# Changes to a minibinder against an IPExxxVDY family protein

The target was an IPExxxVDY family protein from a Bacteroidota bacterium.

Target sequence: MPPNTPSGKKNKRHNSLTMAARKIHIGLPPERQKTLIGIACNENDYRVGWEVNRLLSLQLARTDNLTIHKTRQVVNEFSQYFYNDEANERAYYLIQNKGTKGHLLPDCKNIDFLFIVSGTLSKENEKQILDCLRTSSLLQGIFSLDAGKINHLPLPY

Starting binder sequence: NKPEFYGAGGVVKILQEVYFPNPEKKSKRDVMIEAFKAAYELGKKEGVDEEKLEELKKKFEEIVKKEEDNVEEIVDLIFKILDELNKLQ

Co-folded model of the target and the binder:
Amino acid sequence: MPPNTPSGKKNKRHNSLTMAARKIHIGLPPERQKTLIGIACNENDYRVGWEVNRLLSLQLARTDNLTIHKTRQVVNEFSQYFYNDEANERAYYLIQNKGTKGHLLPDCKNIDFLFIVSGTLSKENEKQILDCLRTSSLLQGIFSLDAGKINHLPLPY
Amino acid sequence: NKPEFYGAGGVVKILQEVYFPNPEKKSKRDVMIEAFKAAYELGKKEGVDEEKLEELKKKFEEIVKKEEDNVEEIVDLIFKILDELNKLQ
Repeated sequence: MPPNTPSGKKNKRHNSLTMAARKIHIGLPPERQKTLIGIACNENDYRVGWEVNRLLSLQLARTDNLTIHKTRQVVNEFSQYFYNDEANERAYYLIQNKGTKGHLLPDCKNIDFLFIVSGTLSKENEKQILDCLRTSSLLQGIFSLDAGKINHLPLPY
Repeated sequence: NKPEFYGAGGVVKILQEVYFPNPEKKSKRDVMIEAFKAAYELGKKEGVDEEKLEELKKKFEEIVKKEEDNVEEIVDLIFKILDELNKLQ
């Protein structure tokens, strides 16, 4: 919300100084809290997406791949699923960790998929998600990870 | 942001209707039948092995004939077609 846009869009907030300062700083709306859960699973992305949707009652849908340029000539691509739960102001991503040209998070090579929740998530709700995912016979490992590991990812929500 | 429909992604989108609680919509069985047909036609278009597709189609027809709620079995057949498509990429 508060990315300042001297050449850009306006938000309808009366706290203009706070909004202007944040917009000037980064030019984008403030980022939501992120929660990062790692999934170890030797299945294809569509099977993992199906299982996560089933367990958590989500509607993750395939989108364009996440692309990260390693060099001007080398592009690393990762399958990406997305669901925007507008009613609860949460967005969900399921992103492959092993791309066409290497891992998205190289220090987490034992993690096959990144499940990311954007939006406010209480510790109790995070625990419920972890416990629910851990009931799966398909998903081999479920890990709560430091969300700082994904600060560099271009996640629009 | 609407997700774009891609070959295998389009099939996954159809499958997502199973989790949509709307009694005025298609039954779960009808959604699974539609999804299988879409995956089968995509497999034919993209050049998946004809013998493999026919094998999976026969299994699908046997499951549908039983008139049972065998959603997971049908989904497994759909994913086997998607696995073949994934090998072609």

All structures and binding effects described here were computed, not measured.

## Round 1: N1W, Y19R and D83Q

Together, N1W, Y19R and D83Q in the binder were expected to lower affinity for the target sharply. The variant could not be placed reliably on the target, and the starting design remained the running best.

The binder's Asn1, in the opening loop, had made no lasting contact, but its Tyr19, in helix 1, had rested against target Trp50 and Arg54. Its Asp83, in helix 4, had hydrogen-bonded to target Asn44 and Tyr46 and formed a salt bridge with Arg47. Glutamine lacks the charge for that bridge, and an arginine at 19 could repel target Arg54. Either might have hurt, but their effects could not be separated.

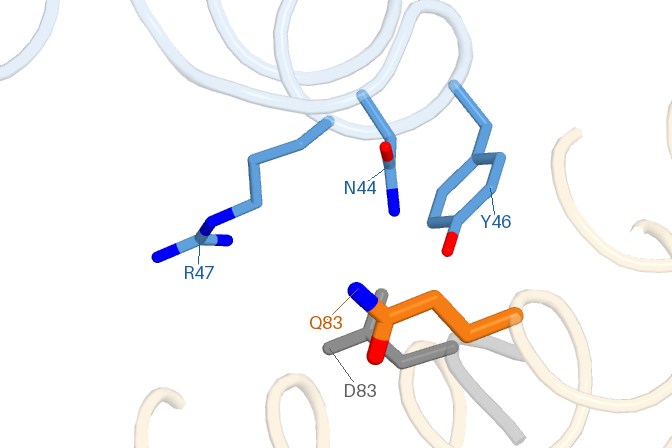
D83Q beside target Asn44, Tyr46 and Arg47, with the old side chain in gray, the new one in orange and the target's residues in blue. These views use one predicted model apiece and draw its polar contacts as dashes; the text follows the consensus of the predictions, so the two can differ.

## Round 2: F79Y

In silico, F79Y weakened affinity greatly and was discarded. Binder Phe79, in helix 4, had nestled against target Tyr46, Arg47 and Trp50, whereas the variant had no dependable placement. Tyrosine adds only a hydroxyl, so the likely inference was that this spot lacked room for it or a partner to hydrogen-bond with it.

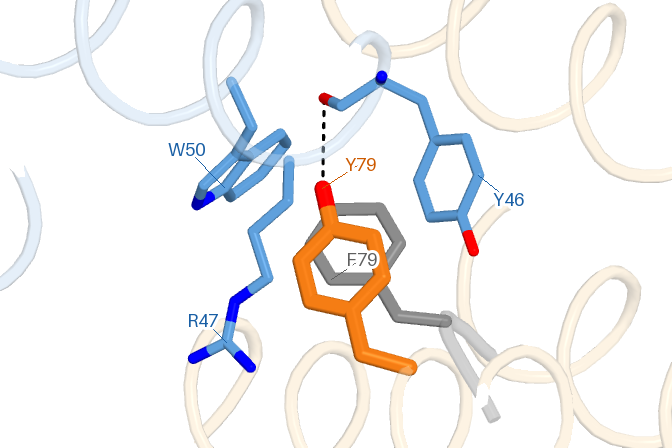
F79Y with target Tyr46, Arg47 and Trp50.

## Round 3: L15N, D76Y and L82H

Judged against the running best, L15N, D76Y and L82H conferred much poorer predicted binding and were dropped. Binder Leu15, in helix 1, had touched target Trp50. In the binder's helix 4, Asp76 had paired with the charge of target Arg47, and Leu82 had lain against target Tyr46.

The changes made both greasy side chains more polar and removed an acid. All were plausible liabilities, but the variant's position was too uncertain to show which mattered.

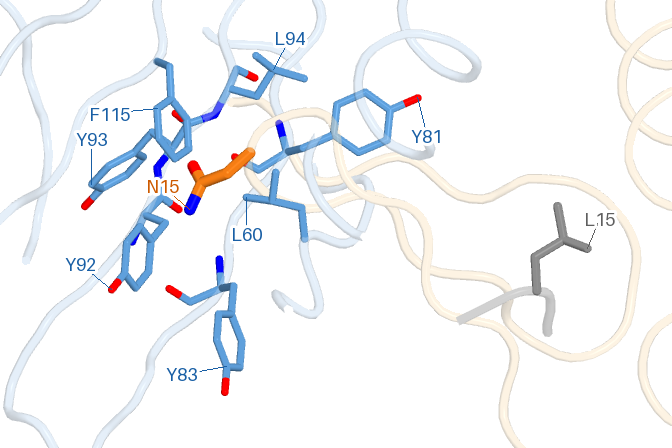
L15N, with the variant laid onto the earlier design's pose, shown with target residues including Leu60, Tyr81 and Tyr83.

## Round 4: Y6E, Q16D and L82V

The binder was altered by Y6E, Q16D and L82V. Its modelled grip was thereby loosened severely, and none was kept.

Binder Tyr6, in a loop, had no stable partner. Binder Gln16, in helix 1, had hydrogen-bonded to the backbone of target Leu60 and touched Ala61. The shorter aspartate might not reach that backbone, just as valine at 82 might fall short of target Tyr46. With no trustworthy model of the complex, these remained guesses.

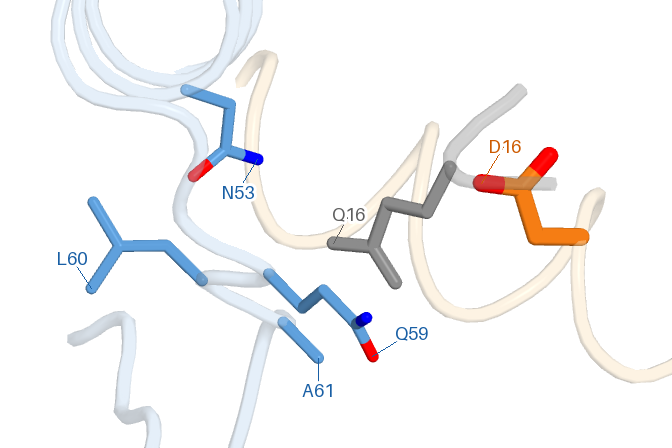
Q16D, with the variant laid onto the earlier design's pose, near target Asn53, Gln59, Leu60 and Ala61.

## Round 5: Y6K and F79Y

The outcome of Y6K with F79Y was a large loss of predicted binding, so the starting design stood. Again the binder found no convincing position. F79Y alone had done as much in round 2, probably by disturbing the fit against target Tyr46, Arg47 and Trp50, so little could be learned about lysine at binder position 6.

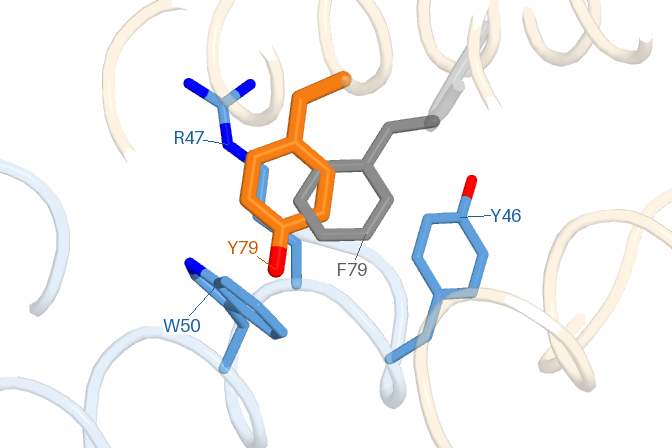
F79Y alongside target Tyr46, Arg47 and Trp50.

## Round 6: L15N

Predicted binding was examined for the L15N variant, and the result was a heavy loss relative to the running best. The change was rejected, and no reliable placement emerged. Binder Leu15 had offered a nonpolar surface to target Trp50, whereas asparagine is polar, costly to bury and less suited to a helix. This change alone could have accounted for round 3, leaving D76Y and L82H unjudged.

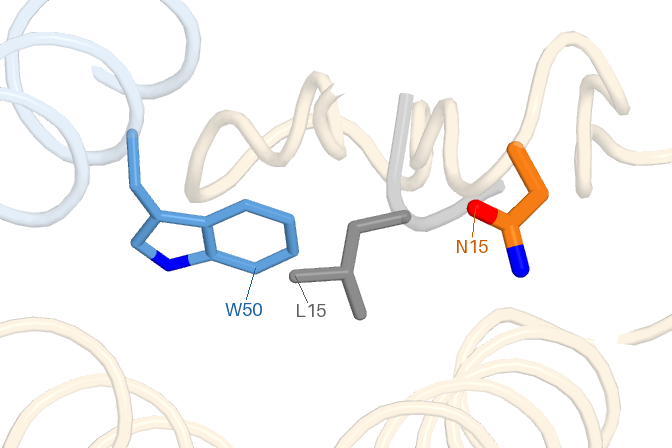
L15N near target Trp50, with the variant laid onto the earlier design's pose.

## Round 7: K2R and I63V

K2R and I63V in the binder were expected to raise affinity, and this variant became the running best. Binder position 2 lay in the opening loop and position 63 in helix 3, and neither engaged the target consistently before or after. Both changes were conservative, one keeping a positive charge and the other trimming a methyl group. The contacts did not explain the gain.

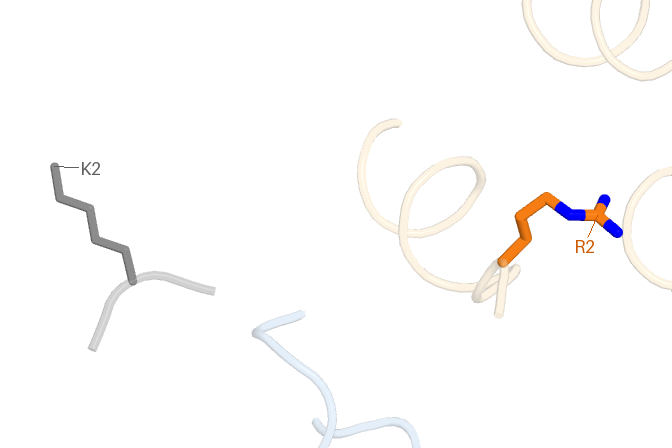
K2R, with the old binder laid onto the new pose and no target residue close enough to be drawn.

## Round 8: V18F and E72W

In silico, V18F with E72W lowered affinity steeply, and the pair was set aside. Binder Val18, in helix 1, had only grazed target Trp50, while binder Glu72, in helix 4, had grazed both Trp50 and Arg54. The new aromatic rings pressed more fully on those same residues, but the salt bridge from binder Asp76 to target Arg47 disappeared. Added bulk around Trp50 may have disturbed the neighbouring fit, so more contact did not mean a better design.

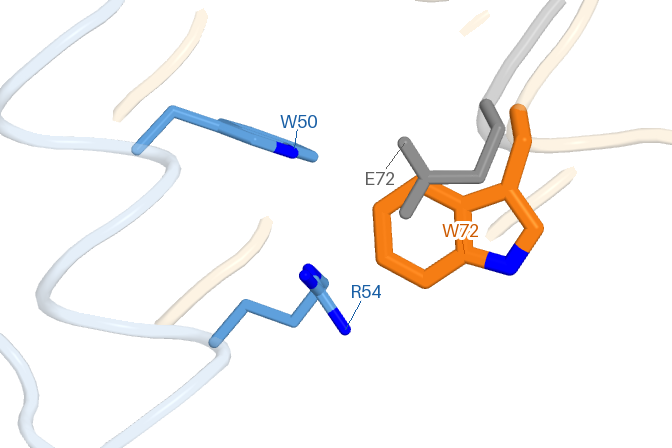
E72W with target Trp50 and Arg54.

## Round 9: F20P

Judged against the running best, F20P conferred no real change in predicted binding and was not adopted. In the loop after the binder's helix 1, phenylalanine and proline both leaned on target Gln59. That contact apparently did not need an aromatic ring, and the loop seemed able to accept proline's restricted backbone.

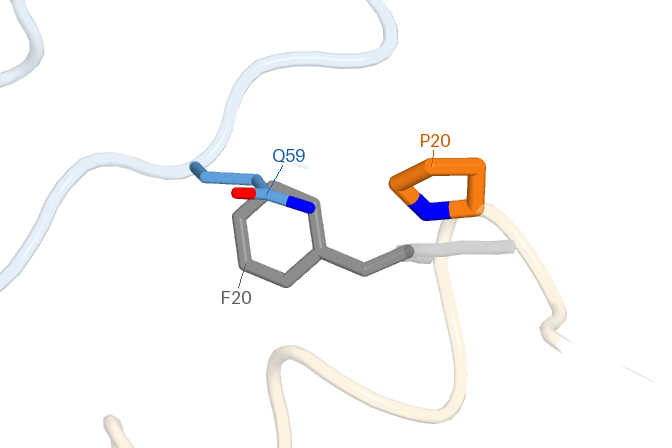
F20P beside target Gln59, with the old binder laid onto the new pose.

## Round 10: V12Y

The binder was altered by V12Y. Its modelled grip was thereby tightened, making this the new running best.

Binder Val12, in helix 1, had sat against target Tyr46 and Tyr81. The larger tyrosine merely brushed target Arg62, and the binder shifted. In the new arrangement, binder Tyr19 hydrogen-bonded to the backbone of target Tyr46 and lay against Tyr46, Gly49, Trp50, Ala61 and Tyr81. The gain therefore probably came from reseating the binder more than from Tyr12's own contact.

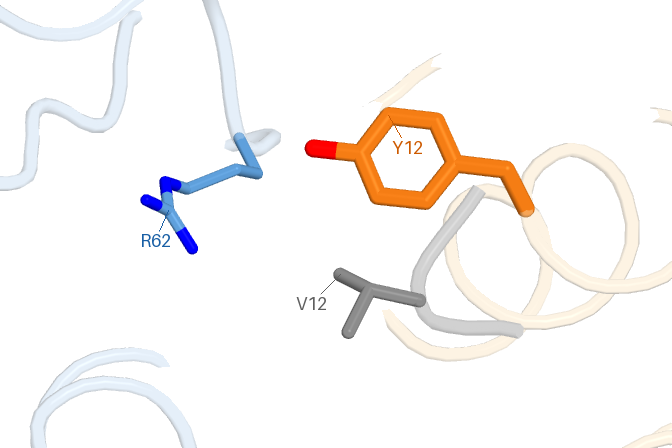
V12Y near target Arg62, with the old binder laid onto the new pose.

## Round 11: Q16E and Y19I

The outcome of Q16E with Y19I was a large drop in predicted binding, and the running best was unchanged. Binder Gln16 had by now only skimmed target Ala61 and Arg62, and glutamate held no contact. Binder Ile19 kept just a faint touch on target Trp50 as the binder moved. Isoleucine has neither tyrosine's broad ring nor its hydroxyl, making position 19 the stronger suspect, though this pair could not establish that.

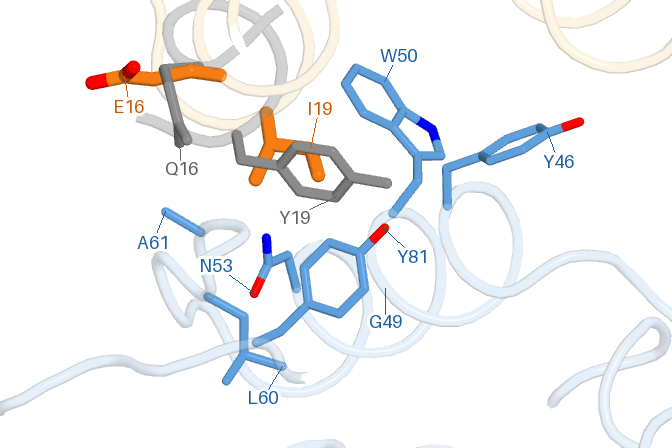
Y19I and Q16E with target residues including Tyr46, Trp50, Ala61 and Tyr81.

## Round 12: Q16E, Y19I and K26G

Predicted binding was examined for the variant with Q16E, Y19I and K26G, and it fell far below the running best, so it was discarded. Binder loop position 26 had no regular partner as lysine or glycine, and binder Glu16 scarcely reached target Arg62. The binder shifted, bringing its Phe20 against target Ala61. Its Ile19 rested on target Trp50, but Tyr19's hydrogen bond and wider packing were again missing.

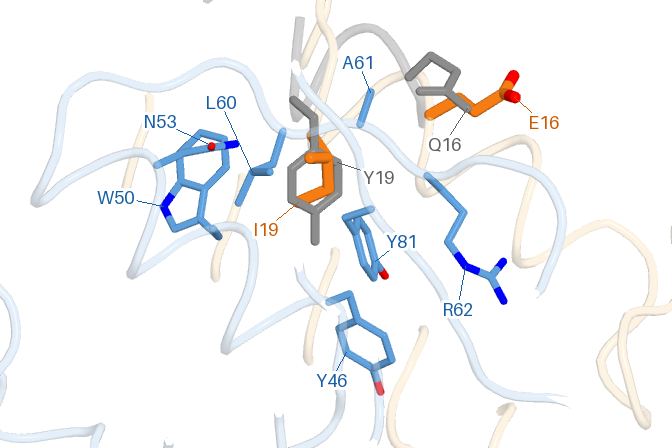
Y19I and Q16E with target residues including Trp50, Ala61, Arg62 and Tyr81.

## Round 13: Q16E, Y19I and P21A

Q16E, Y19I and P21A in the binder were expected to lower affinity greatly and were not retained. This time the binder's placement was unresolved. Its Pro21 had made no persistent target contact, though alanine could have made that loop more flexible. Since the other two changes had already fared badly together, the effect of P21A stayed unknown.

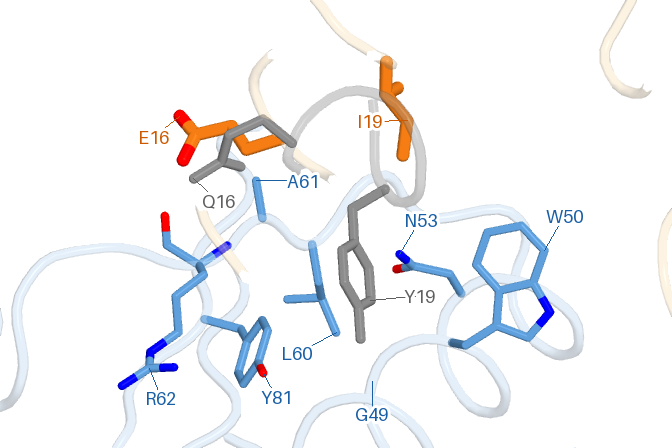
Y19I and Q16E, with the variant laid onto the earlier design's pose, near target residues including Trp50, Ala61 and Arg62.

## Round 14: V18Y

In silico, V18Y cut affinity sharply and was left behind. Both valine and tyrosine at binder position 18 met target Trp50, but the larger ring came with a shift of the binder. Its Tyr19 gained contact with target Asn53 and Gln59, and its Phe20 with target Ala61, while its Leu82 lost a backbone hydrogen bond to target Tyr46. Taken with round 8, this suggested that an aromatic ring at 18 was too bulky to preserve the fit of helix 4.

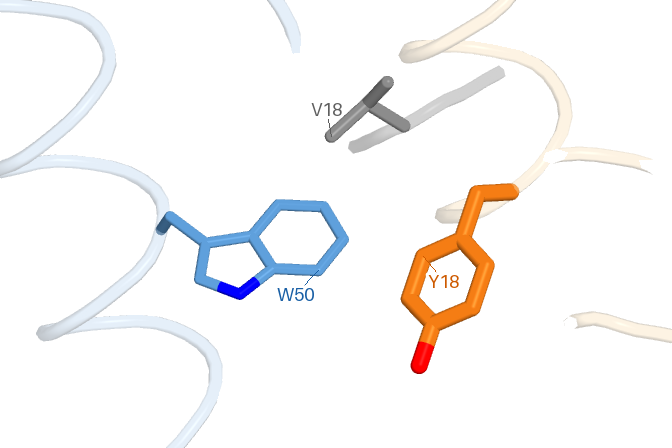
V18Y beside target Trp50, with the old binder laid onto the new pose.

## Round 15: Y19I

Judged against the running best, Y19I conferred greatly diminished predicted binding, so tyrosine stayed. The binder moved, and its Ile19 only glanced off target Asn53 and Leu60. Gone were the hydrogen bond to the backbone of target Tyr46 and the packing around Gly49, Trp50 and Tyr81. Being hydrophobic was apparently not enough here. Y19I alone could thus explain rounds 11 to 13, whatever its companions had done.

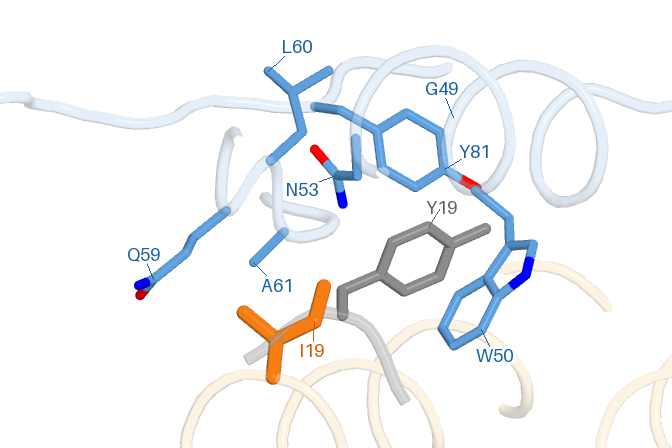
Y19I with target residues including Trp50, Asn53, Leu60 and Tyr81.

## Round 16: N1S, K26G and K80E

The binder was altered by N1S, K26G and K80E. Its computed grip was thereby tightened, and all three entered the running best.

As the binder shifted, its previously unengaged first residue, now Ser1, touched target Asn44, hydrogen-bonded to Asp45 and bonded through its own backbone to Gln96. Binder Pro3 settled against target Glu77, Phe78 and Thr100. Binder position 26 still had no partner. Position 80, in the binder's helix 4, only brushed target Arg47 before and after, though an acid should suit that positive neighbour better than lysine. No single change could be credited.

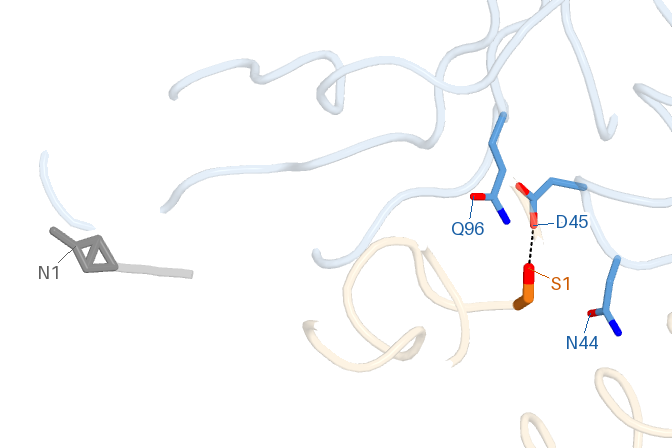
N1S with target Asn44, Asp45 and Gln96, with the old binder laid onto the new pose.

## Round 17: Q16E

The outcome of Q16E was a gain in predicted binding, and it was carried forward. Binder Gln16 had lightly touched target Arg62, whereas glutamate made no lasting contact. The binder shifted again, and its Ser1 lost the contacts of round 16. Instead, binder Phe5 lay against target Ala61 and Arg62, and binder Tyr6 formed a backbone-to-backbone hydrogen bond with Arg62.

The benefit seemed indirect, perhaps arising from this rearranged loop or from longer-range attraction to target Arg62. A change seen in poorly performing combinations had thus helped when made singly on a later design.

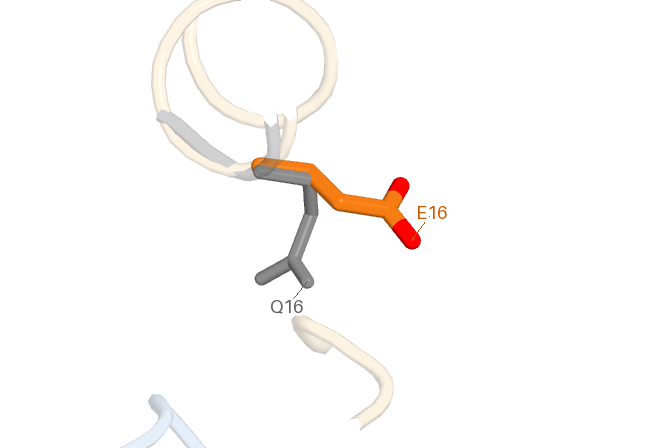
Q16E, with the old binder laid onto the new pose and no target residue near enough to be drawn.

## What the predictions favor

The best design overall came from round 17 and carried N1S, K2R, V12Y, Q16E, K26G, I63V and K80E. Its predicted binding was far better than the starting design's, and its interface was modelled with confidence.

Final binder sequence: SRPEFYGAGGVYKILEEVYFPNPEKGSKRDVMIEAFKAAYELGKKEGVDEEKLEELKKKFEEVVKKEEDNVEEIVDLIFEILDELNKLQ

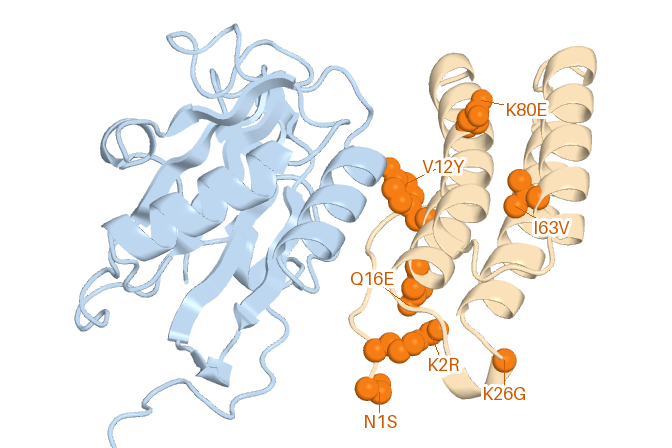
The whole final complex, with the target in pale blue, the binder in pale orange and side chains that differ from the start as orange spheres.

The predictions favored a close nonpolar fit around target Tyr46 and Trp50, supplied by binder Leu15, Val18, Val75, Phe79 and Leu82. Single changes supported leucine at 15, a small side chain at 18 and a ring without a hydroxyl at 79. Binder position 19 called for tyrosine, which finally hydrogen-bonded to the backbone of target Tyr46 and Trp50 and lay against Gly49, Trp50 and Tyr81.

Polar contacts flanked this centre. Binder Asp76 and Asp83 formed salt bridges with target Arg47, although Asp83 also sat near the like charge of target Glu43. Binder Asp83 and Asn86 hydrogen-bonded to target Asn44, and binder Glu72 to target Trp50. Keeping these residues looked sensible, but none was tested alone.

Along the target loop from Gln59 to Thr63, the models placed the binder's aromatic Phe5, Tyr6, Tyr12 and Phe20, with proline tolerated at 20 in an earlier design. Tyrosine at 12 and glutamate at 16 were favored, apparently for how they seated the binder. The predictions argued against asparagine at binder position 15, aromatic bulk at 18, isoleucine at 19 and tyrosine at 79.